Minibinder variants against a Catenibacterium MurR/RpiR family transcriptional regulator

Target regulator: MTKMLNLYDQTLHSTLNLVNLDEFGKIVQKMYDANVIALFTSIGNYFMAECFRQNMLEIGRDIIVEKQIFYQKKVAETLKKGDIAIVISYANRTPHVEDFIRVMNKNQVTTVLISSTKESELSKLVDYHLYFASYEDSEEKIASFSSRASLQFLLDCLYACYFNRDYEKNIDYRIEHYIELS

Starting minibinder, 69 residues: SEAARLRVIAQVLIDYAQKNLDKMTDDQRQRLADLAIAHENTPADDALGFTRIRAKVLEVLIEVEQDHN

Folding the sequences together gives this model.
Amino acid sequence: MTKMLNLYDQTLHSTLNLVNLDEFGKIVQKMYDANVIALFTSIGNYFMAECFRQNMLEIGRDIIVEKQIFYQKKVAETLKKGDIAIVISYANRTPHVEDFIRVMNKNQVTTVLISSTKESELSKLVDYHLYFASYEDSEEKIASFSSRASLQFLLDCLYACYFNRDYEKNIDYRIEHYIELS
Amino acid sequence: SEAARLRVIAQVLIDYAQKNLDKMTDDQRQRLADLAIAHENTPADDALGFTRIRAKVLEVLIEVEQDHN
Repeated sequence: MTKMLNLYDQTLHSTLNLVNLDEFGKIVQKMYDANVIALFTSIGNYFMAECFRQNMLEIGRDIIVEKQIFYQKKVAETLKKGDIAIVISYANRTPHVEDFIRVMNKNQVTTVLISSTKESELSKLVDYHLYFASYEDSEEKIASFSSRASLQFLLDCLYACYFNRDYEKNIDYRIEHYIELS
Repeated sequence: SEAARLRVIAQVLIDYAQKNLDKMTDDQRQRLADLAIAHENTPADDALGFTRIRAKVLEVLIEVEQDHN
């Protein structure tokens, strides 16, 4: 337990040190102003992305989250100026992501990359970048825990700050459209 | 539980922000102190309360980052 709490604390502090908080604030503003918010992820991170979608849906903001690459391609081709795309990628693990980013850049979509510290060439193609701590040189179980904890933390923080941008409106929406969660 | 997890995460963020007090204005320090008190007073099952505390601590940290850019 203590070893796990220390790793959790270290992971979150490491991720906070990696995040450009000025860019984080701008991303929240872009999400608030966006017509469409779309989240692009590998299969390994899909459940966290879907949890983020459910949180946002409870305050009346639907998020596009497609599991299958074919449908992700269709989403990338459909987004346009005024939309924001949040792309979750590990370095060298999502070759289709570069193609999606290039198409979305042509369409003037705001692009955000969330990735580990071992950045690919993708960071040069996006408007904003959020890094997360991954400890890639550690045991696989430790690295997997750290990357999952960091990603969940970043998505939850985006949600929390988005929620707080218009707290009274979002609280009223939840009350009006109550969903029993059990 | 989810609220218990969010309580811990909010505390971790408060602790992180407290390591940066030397960079803060008096107003930012007071806001952080008020948030620490709010965290202590938030009911253990109030997940949304902890989520809001985290957002407000992040907003202070964003301001501090912008002040030093």

The site was a helical surface of the target. Binder helix 1 lay against target Tyr8, Leu12, His13, Leu16 and Phe153, and its Arg5 formed a salt bridge with target Asp156. Binder helix 3 covered the target stretch from Asp156 to Ile171 and reached target Leu21 and Asp22. Every structure and binding outcome described here was predicted by computation, and none was measured. Each variant was made from the best design so far, called the incumbent.

1. Lysine was put in place of both Tyr16 and Glu65. The tyrosine, in helix 1, had touched target His13 and Leu16 and hydrogen-bonded to Asn17; the glutamate, in helix 3, had rested on target Leu21. The variant looked like a worse binder than the starting design in prediction and was dropped. The binder adopted a different pose, with both lysines paired with target Asp62 and Lys16 near the like-charged target Arg53. Lost aromatic packing or added positive charge may have disfavored the original placement.

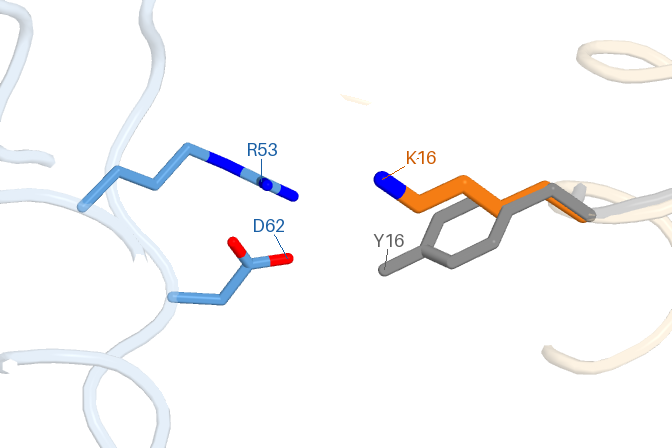
Lysine in place of Tyr16 near target Arg53 and Asp62, with the old binder laid onto the new pose (old side chain gray, new one orange, target residues blue). Here and below, any dashes link polar atoms that lie close in one sampled model; some don't hold up in repeat predictions, and the text doesn't count them.

2. Glycine went in place of Ala55, which had packed from helix 3 against target Ala160, Cys161 and Asn164. With glycine in place, predicted binding was stronger, and this variant became the incumbent. Gly55 only grazed target Ala160 and Cys161, but binder Arg54 now reached target Ala160, and binder Glu59 formed a salt bridge with target Arg165. Glycine usually costs helix stability, but removing the methyl group may have let the helices fit more closely.

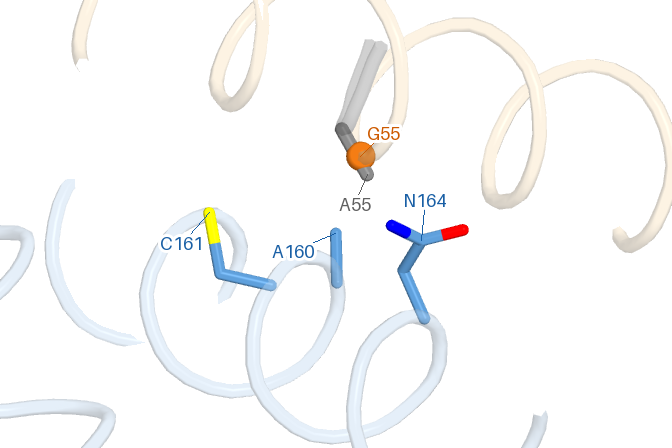
Glycine in place of Ala55, with target Ala160, Cys161 and Asn164.

3. The variant carried glycine in place of Leu13 and tyrosine in place of Arg52. The leucine, in helix 1, had touched target Leu16 and Phe153, and the arginine, in helix 3, target Phe163. The interface was predicted to bind far worse, and the incumbent stayed. Tyr52 lay against target Tyr167 and made a backbone hydrogen bond to target Asn164, while Gly13 scarcely reached target Leu16. Lost hydrophobic packing at position 13 was a plausible cause, though neither replacement was tested alone.

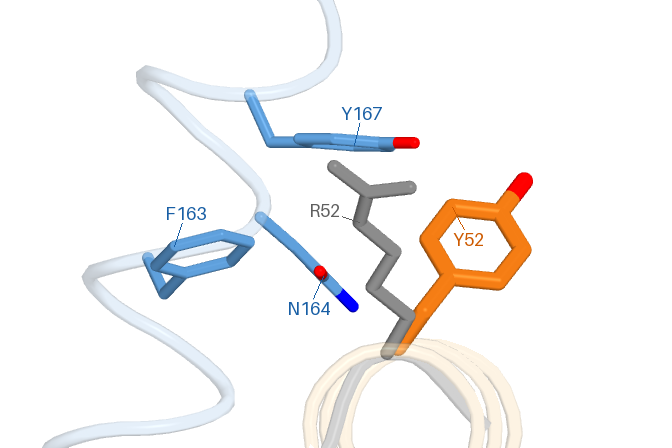
Tyrosine in place of Arg52, with target Phe163, Asn164 and Tyr167.

4. Helix 3 received leucine in place of Arg52 and methionine in place of Ile62, which had touched target Phe163 and Gly25, respectively. It seemed from the model that this variant bound far less strongly than the incumbent, and it was discarded. Leu52 met target Phe163 and Tyr167, Met62 contacted target Leu21, and binder Arg54 lost its hydrogen bond to the backbone of target Asp156. Either replacement could have disturbed the seating of the helix.

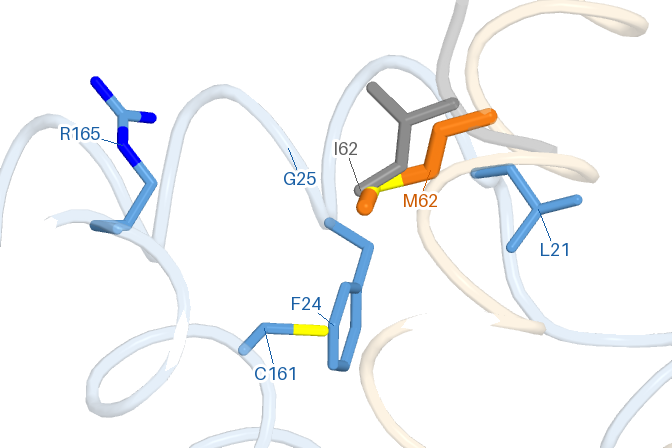
Methionine in place of Ile62, with target Leu21, Phe24, Gly25, Cys161 and Arg165.

5. Asparagine went in place of Thr51, a helix 3 residue lying on target Tyr159 and Ala160. When it was introduced, the modelled complex was weaker, so threonine stayed. Asn51 touched target Phe163 instead, and binder Arg54 lost its hydrogen bond to target Asp156. In this setting, threonine's methyl group probably suited the largely nonpolar patch better than an amide.

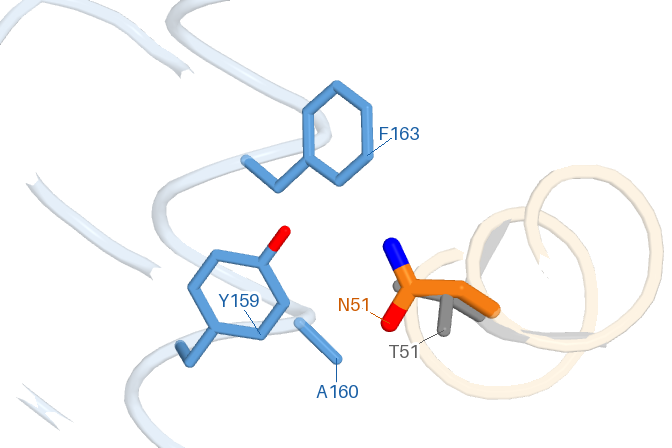
Asparagine in place of Thr51, with target Tyr159, Ala160 and Phe163.

6. Alanine was put in place of both Ile37 and Glu65. The isoleucine, in helix 2, had no lasting target contact; the glutamate had touched target Leu21 and Asp22. The variant looked like a better binder in prediction and became the incumbent. Ala65 kept the same partners, and Ala37 stayed out of the interface, so the contacts did not explain the gain. Removing a negative charge beside target Asp22 may have helped, but an effect of Ala37 could not be excluded.

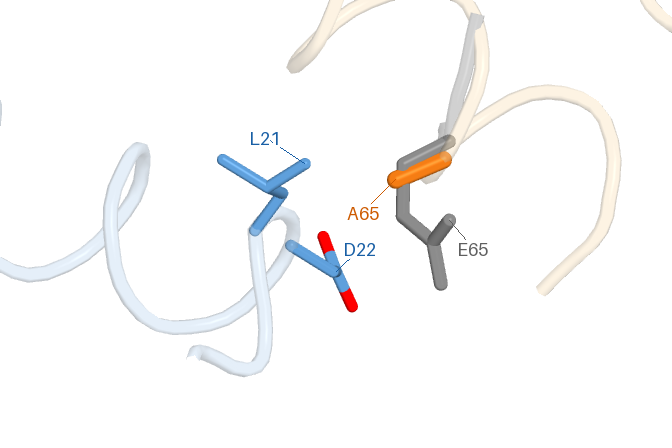
Alanine in place of Glu65, with target Leu21 and Asp22.

7. Glutamate went in place of Gln66, which had hydrogen-bonded to target Asp22 from late in helix 3. With glutamate there, computed binding was far weaker than for the incumbent, and glutamine was retained. The hydrogen bond gave way to a close approach of like charges. The side chains are similar in size, so repulsion and loss of the amide donor were the likely causes.

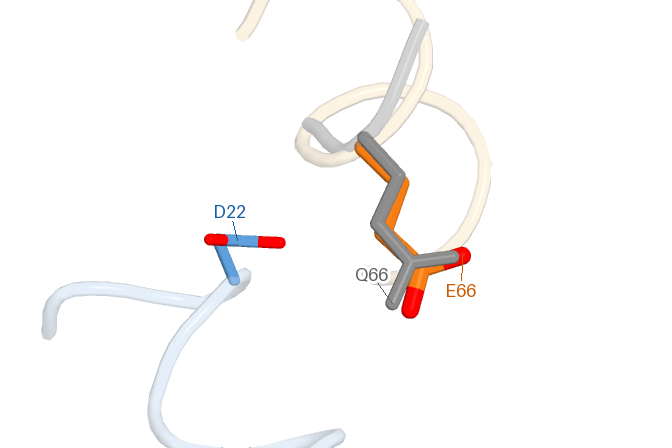
Glutamate in place of Gln66, with target Asp22.

8. This variant combined leucine in place of Val12, glutamine in place of Leu13, tyrosine in place of Leu48 and glutamate in place of Ala65. In helix 1, Val12 had touched target Leu12 and His13, and Leu13 target Leu16. In helix 3, Leu48 had touched target Phe163, and Ala65 target Leu21 and Asp22. The interface was predicted to bind far worse, and nothing was kept. The binder could not be placed reliably, leaving no contacts to interpret; added bulk and polarity at packing positions may have been responsible.

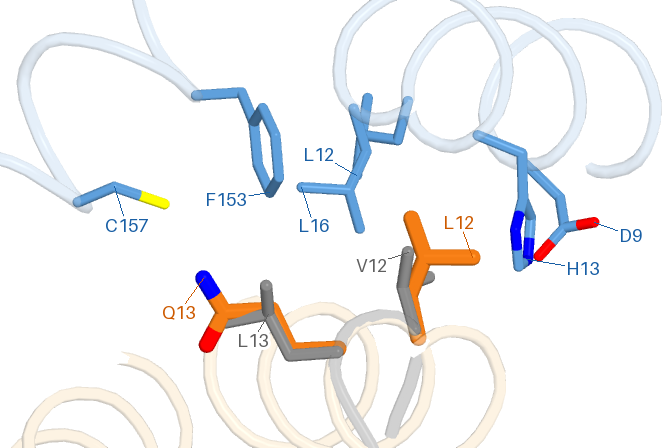
Leucine in place of Val12 and glutamine in place of Leu13, laid onto the earlier design's pose, with target Leu12, His13, Leu16 and Phe153.

9. Helix 3 received glutamine in place of Gly49, which had no stable target contact, and asparagine in place of Thr51, which had rested on target Tyr159 and Ala160. It seemed from the prediction that the variant bound less strongly, and the incumbent stood. Gln49 found no partner, while Asn51 only brushed target Tyr159, Ala160 and Phe163. Binder Arg54 lost its hydrogen bond to target Asp156, as in variant 5, which suggested that the asparagine was responsible.

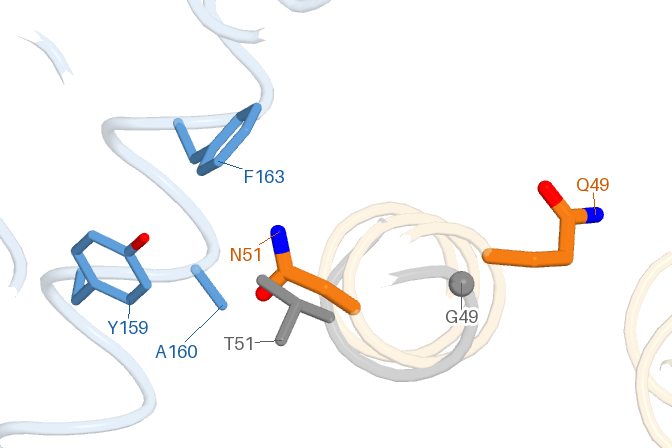
Asparagine in place of Thr51 and glutamine in place of Gly49, with target Tyr159, Ala160 and Phe163.

10. The replacements were lysine in place of Leu13, methionine in place of Arg52, glutamate in place of Gly55 and phenylalanine in place of Glu59. Leu13 had touched target Leu16, and Arg52 target Phe163 and Tyr167. Gly55 had grazed target Ala160, Cys161 and Asn164, and Glu59 had paired with target Arg165. When these were introduced, the predicted complex was far weaker, and all were dropped. No dependable pose emerged. Charged groups at the nonpolar position 13 or the close-fitting position 55 were possible causes.

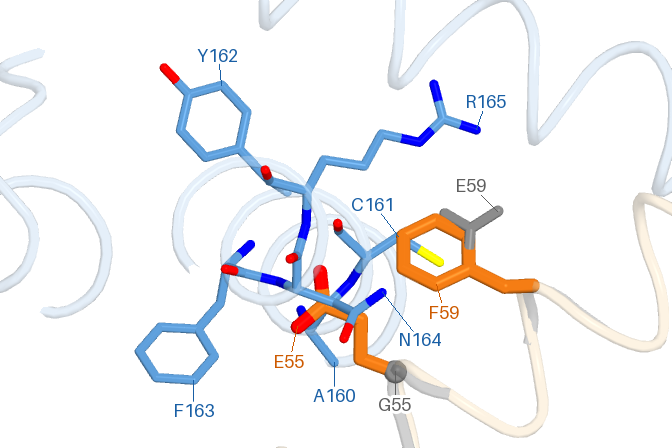
Glutamate in place of Gly55 and phenylalanine in place of Glu59, laid onto the earlier design's pose, with target Ala160 through Arg165.

11. Leucine went in place of Lys56, which had lightly touched target Asn164 from helix 3. In prediction the variant looked like neither a better nor a worse binder, and the incumbent remained. Leu56 packed against target Asn164, but the salt bridge from binder Glu59 to target Arg165 disappeared. The gain and loss may have cancelled.

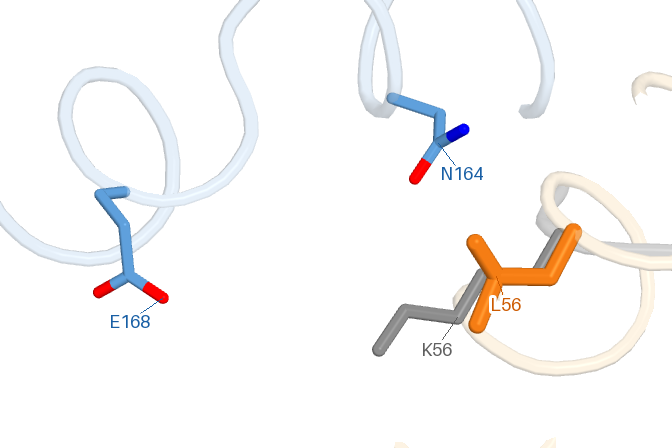
Leucine in place of Lys56, with target Asn164 and Glu168.

12. Glutamine was tried alone in place of Gly49, which had no regular partner on the target. With it in place, predicted binding was about the same as for the incumbent, so it was not adopted. Gln49 also made no lasting contact, which supported assigning the loss in variant 9 to Asn51.

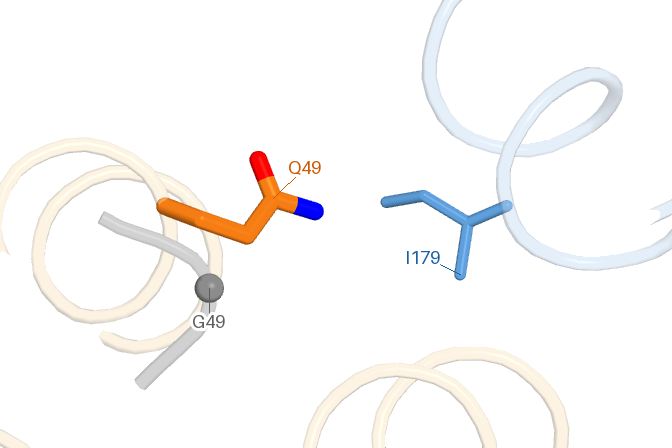
Glutamine in place of Gly49, with target Ile179.

13. Methionine was tried alone in place of Ile62, which had rested on target Gly25. For this variant, the modelled interface bound far worse, and isoleucine stayed. Met62 met target Cys161 and the pose shifted, breaking the salt bridge from binder Arg5 to target Asp156 and separating binder Leu48 from target Phe163. The shorter, branched isoleucine probably fitted this surface better, which could also account for variant 4.

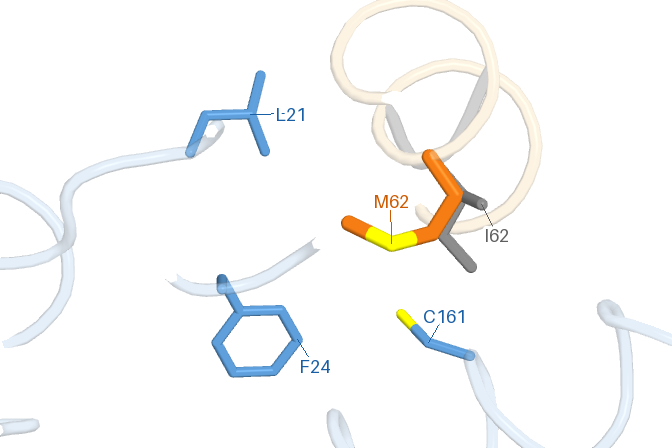
Methionine in place of Ile62, with the old binder laid onto the new pose, beside target Leu21, Phe24 and Cys161.

14. Threonine went in place of Ile9, a helix 1 residue that had touched target Phe153. It seemed from the model that the variant bound more strongly, and it became the incumbent. Thr9 kept that contact and added target Leu12. A smaller side chain with the same branching may have let helix 1 settle more comfortably.

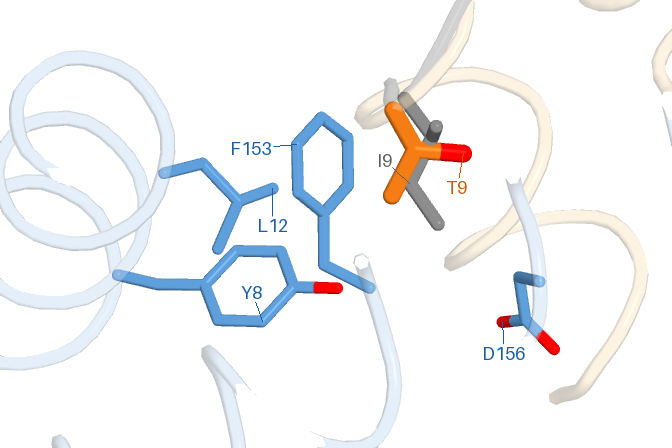
Threonine in place of Ile9, with target Tyr8, Leu12, Phe153 and Asp156.

15. Arginine went in place of Gln11, a helix 1 residue without persistent target contacts. When it was introduced, the predicted complex was essentially no different, and the incumbent was kept. Arg11 did not engage the target either, so its charge was probably too distant to matter.

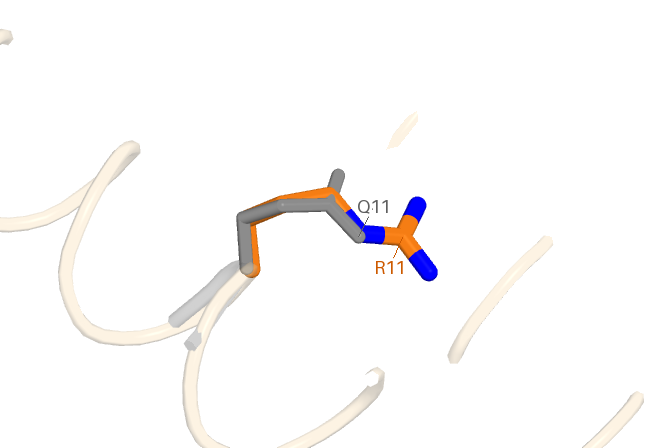
Arginine in place of Gln11, with no target residue near enough to be drawn.

16. This variant had tyrosine in place of Glu2, asparagine in place of Thr51, valine in place of Arg54 and aspartate in place of Glu59. Glu2, early in helix 1, had no steady partner, and Thr51 had touched target Tyr159 and Ala160. Arg54 had touched target Ala160 and hydrogen-bonded to the backbone of target Asp156, while Glu59 now lay near the like-charged target Glu168. The variant looked like a better binder in prediction and became the incumbent. Tyr2 grazed target Asn55, Asp156 and Tyr159, and Asn51 kept threonine's partners. Val54 packed against target Cys157 and Ala160, and Asp59 hydrogen-bonded to target Asn164. Nonpolar packing and reduced repulsion may both have contributed, but no replacement could be credited alone. Asn51, unfavorable earlier, was perhaps tolerated beside valine or simply outweighed.

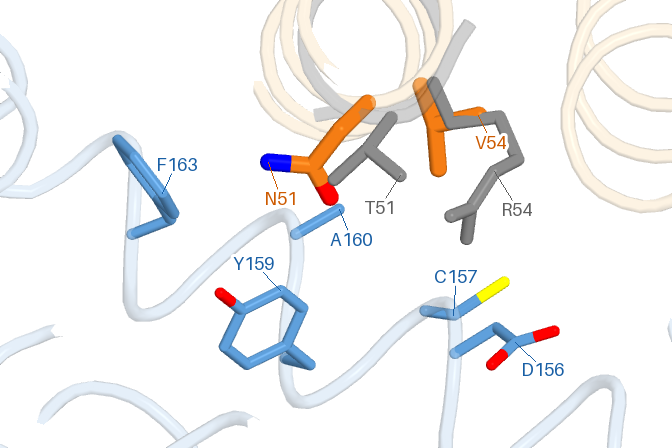
Asparagine in place of Thr51 and valine in place of Arg54, with target Asp156, Cys157, Tyr159, Ala160 and Phe163.

The best design overall was variant 16: SYAARLRVTAQVLIDYAQKNLDKMTDDQRQRLADLAAAHENTPADDALGFNRIVGKVLDVLIEVAQDHN

It carried Tyr2, Thr9, Ala37, Asn51, Val54, Gly55, Asp59 and Ala65. It was predicted to bind far better than the starting design, with a confidently modelled interface.

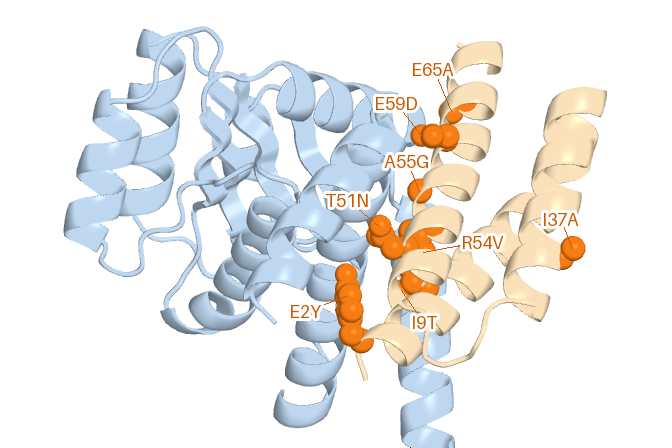
The final complex, with the target pale blue, the binder pale orange and side chains that differ from the start as orange spheres.

The predictions favored a closely fitting, mostly nonpolar interface built from two binder helices. On helix 1, Val8, Thr9, Val12, Leu13 and Tyr16 covered target Tyr8, Leu12, His13, Leu16, Leu21 and Phe153, with threonine preferred to isoleucine at position 9. On helix 3, Leu48, Val54 and Leu58 supplied hydrophobic packing against target Phe163, Ala160, Cys157 and Cys161. Glycine was preferred to alanine at 55, and isoleucine to methionine at 62, opposite target Gly25. Polar contacts completed the fit: a positive Arg5 for target Asp156, a hydrogen-bonding Asp59 for target Asn164, and a neutral amide, Gln66, for target Asp22.

The predictions disfavored a negative charge at binder position 66, methionine at 62, and asparagine at 51 while Arg54 was present. Variants that gave up binder Leu13, Tyr16 or Arg52 also fared worse, although always alongside other replacements. The single replacements at binder positions 11, 49 and 56, outside the interface or at its edge, made little predicted difference.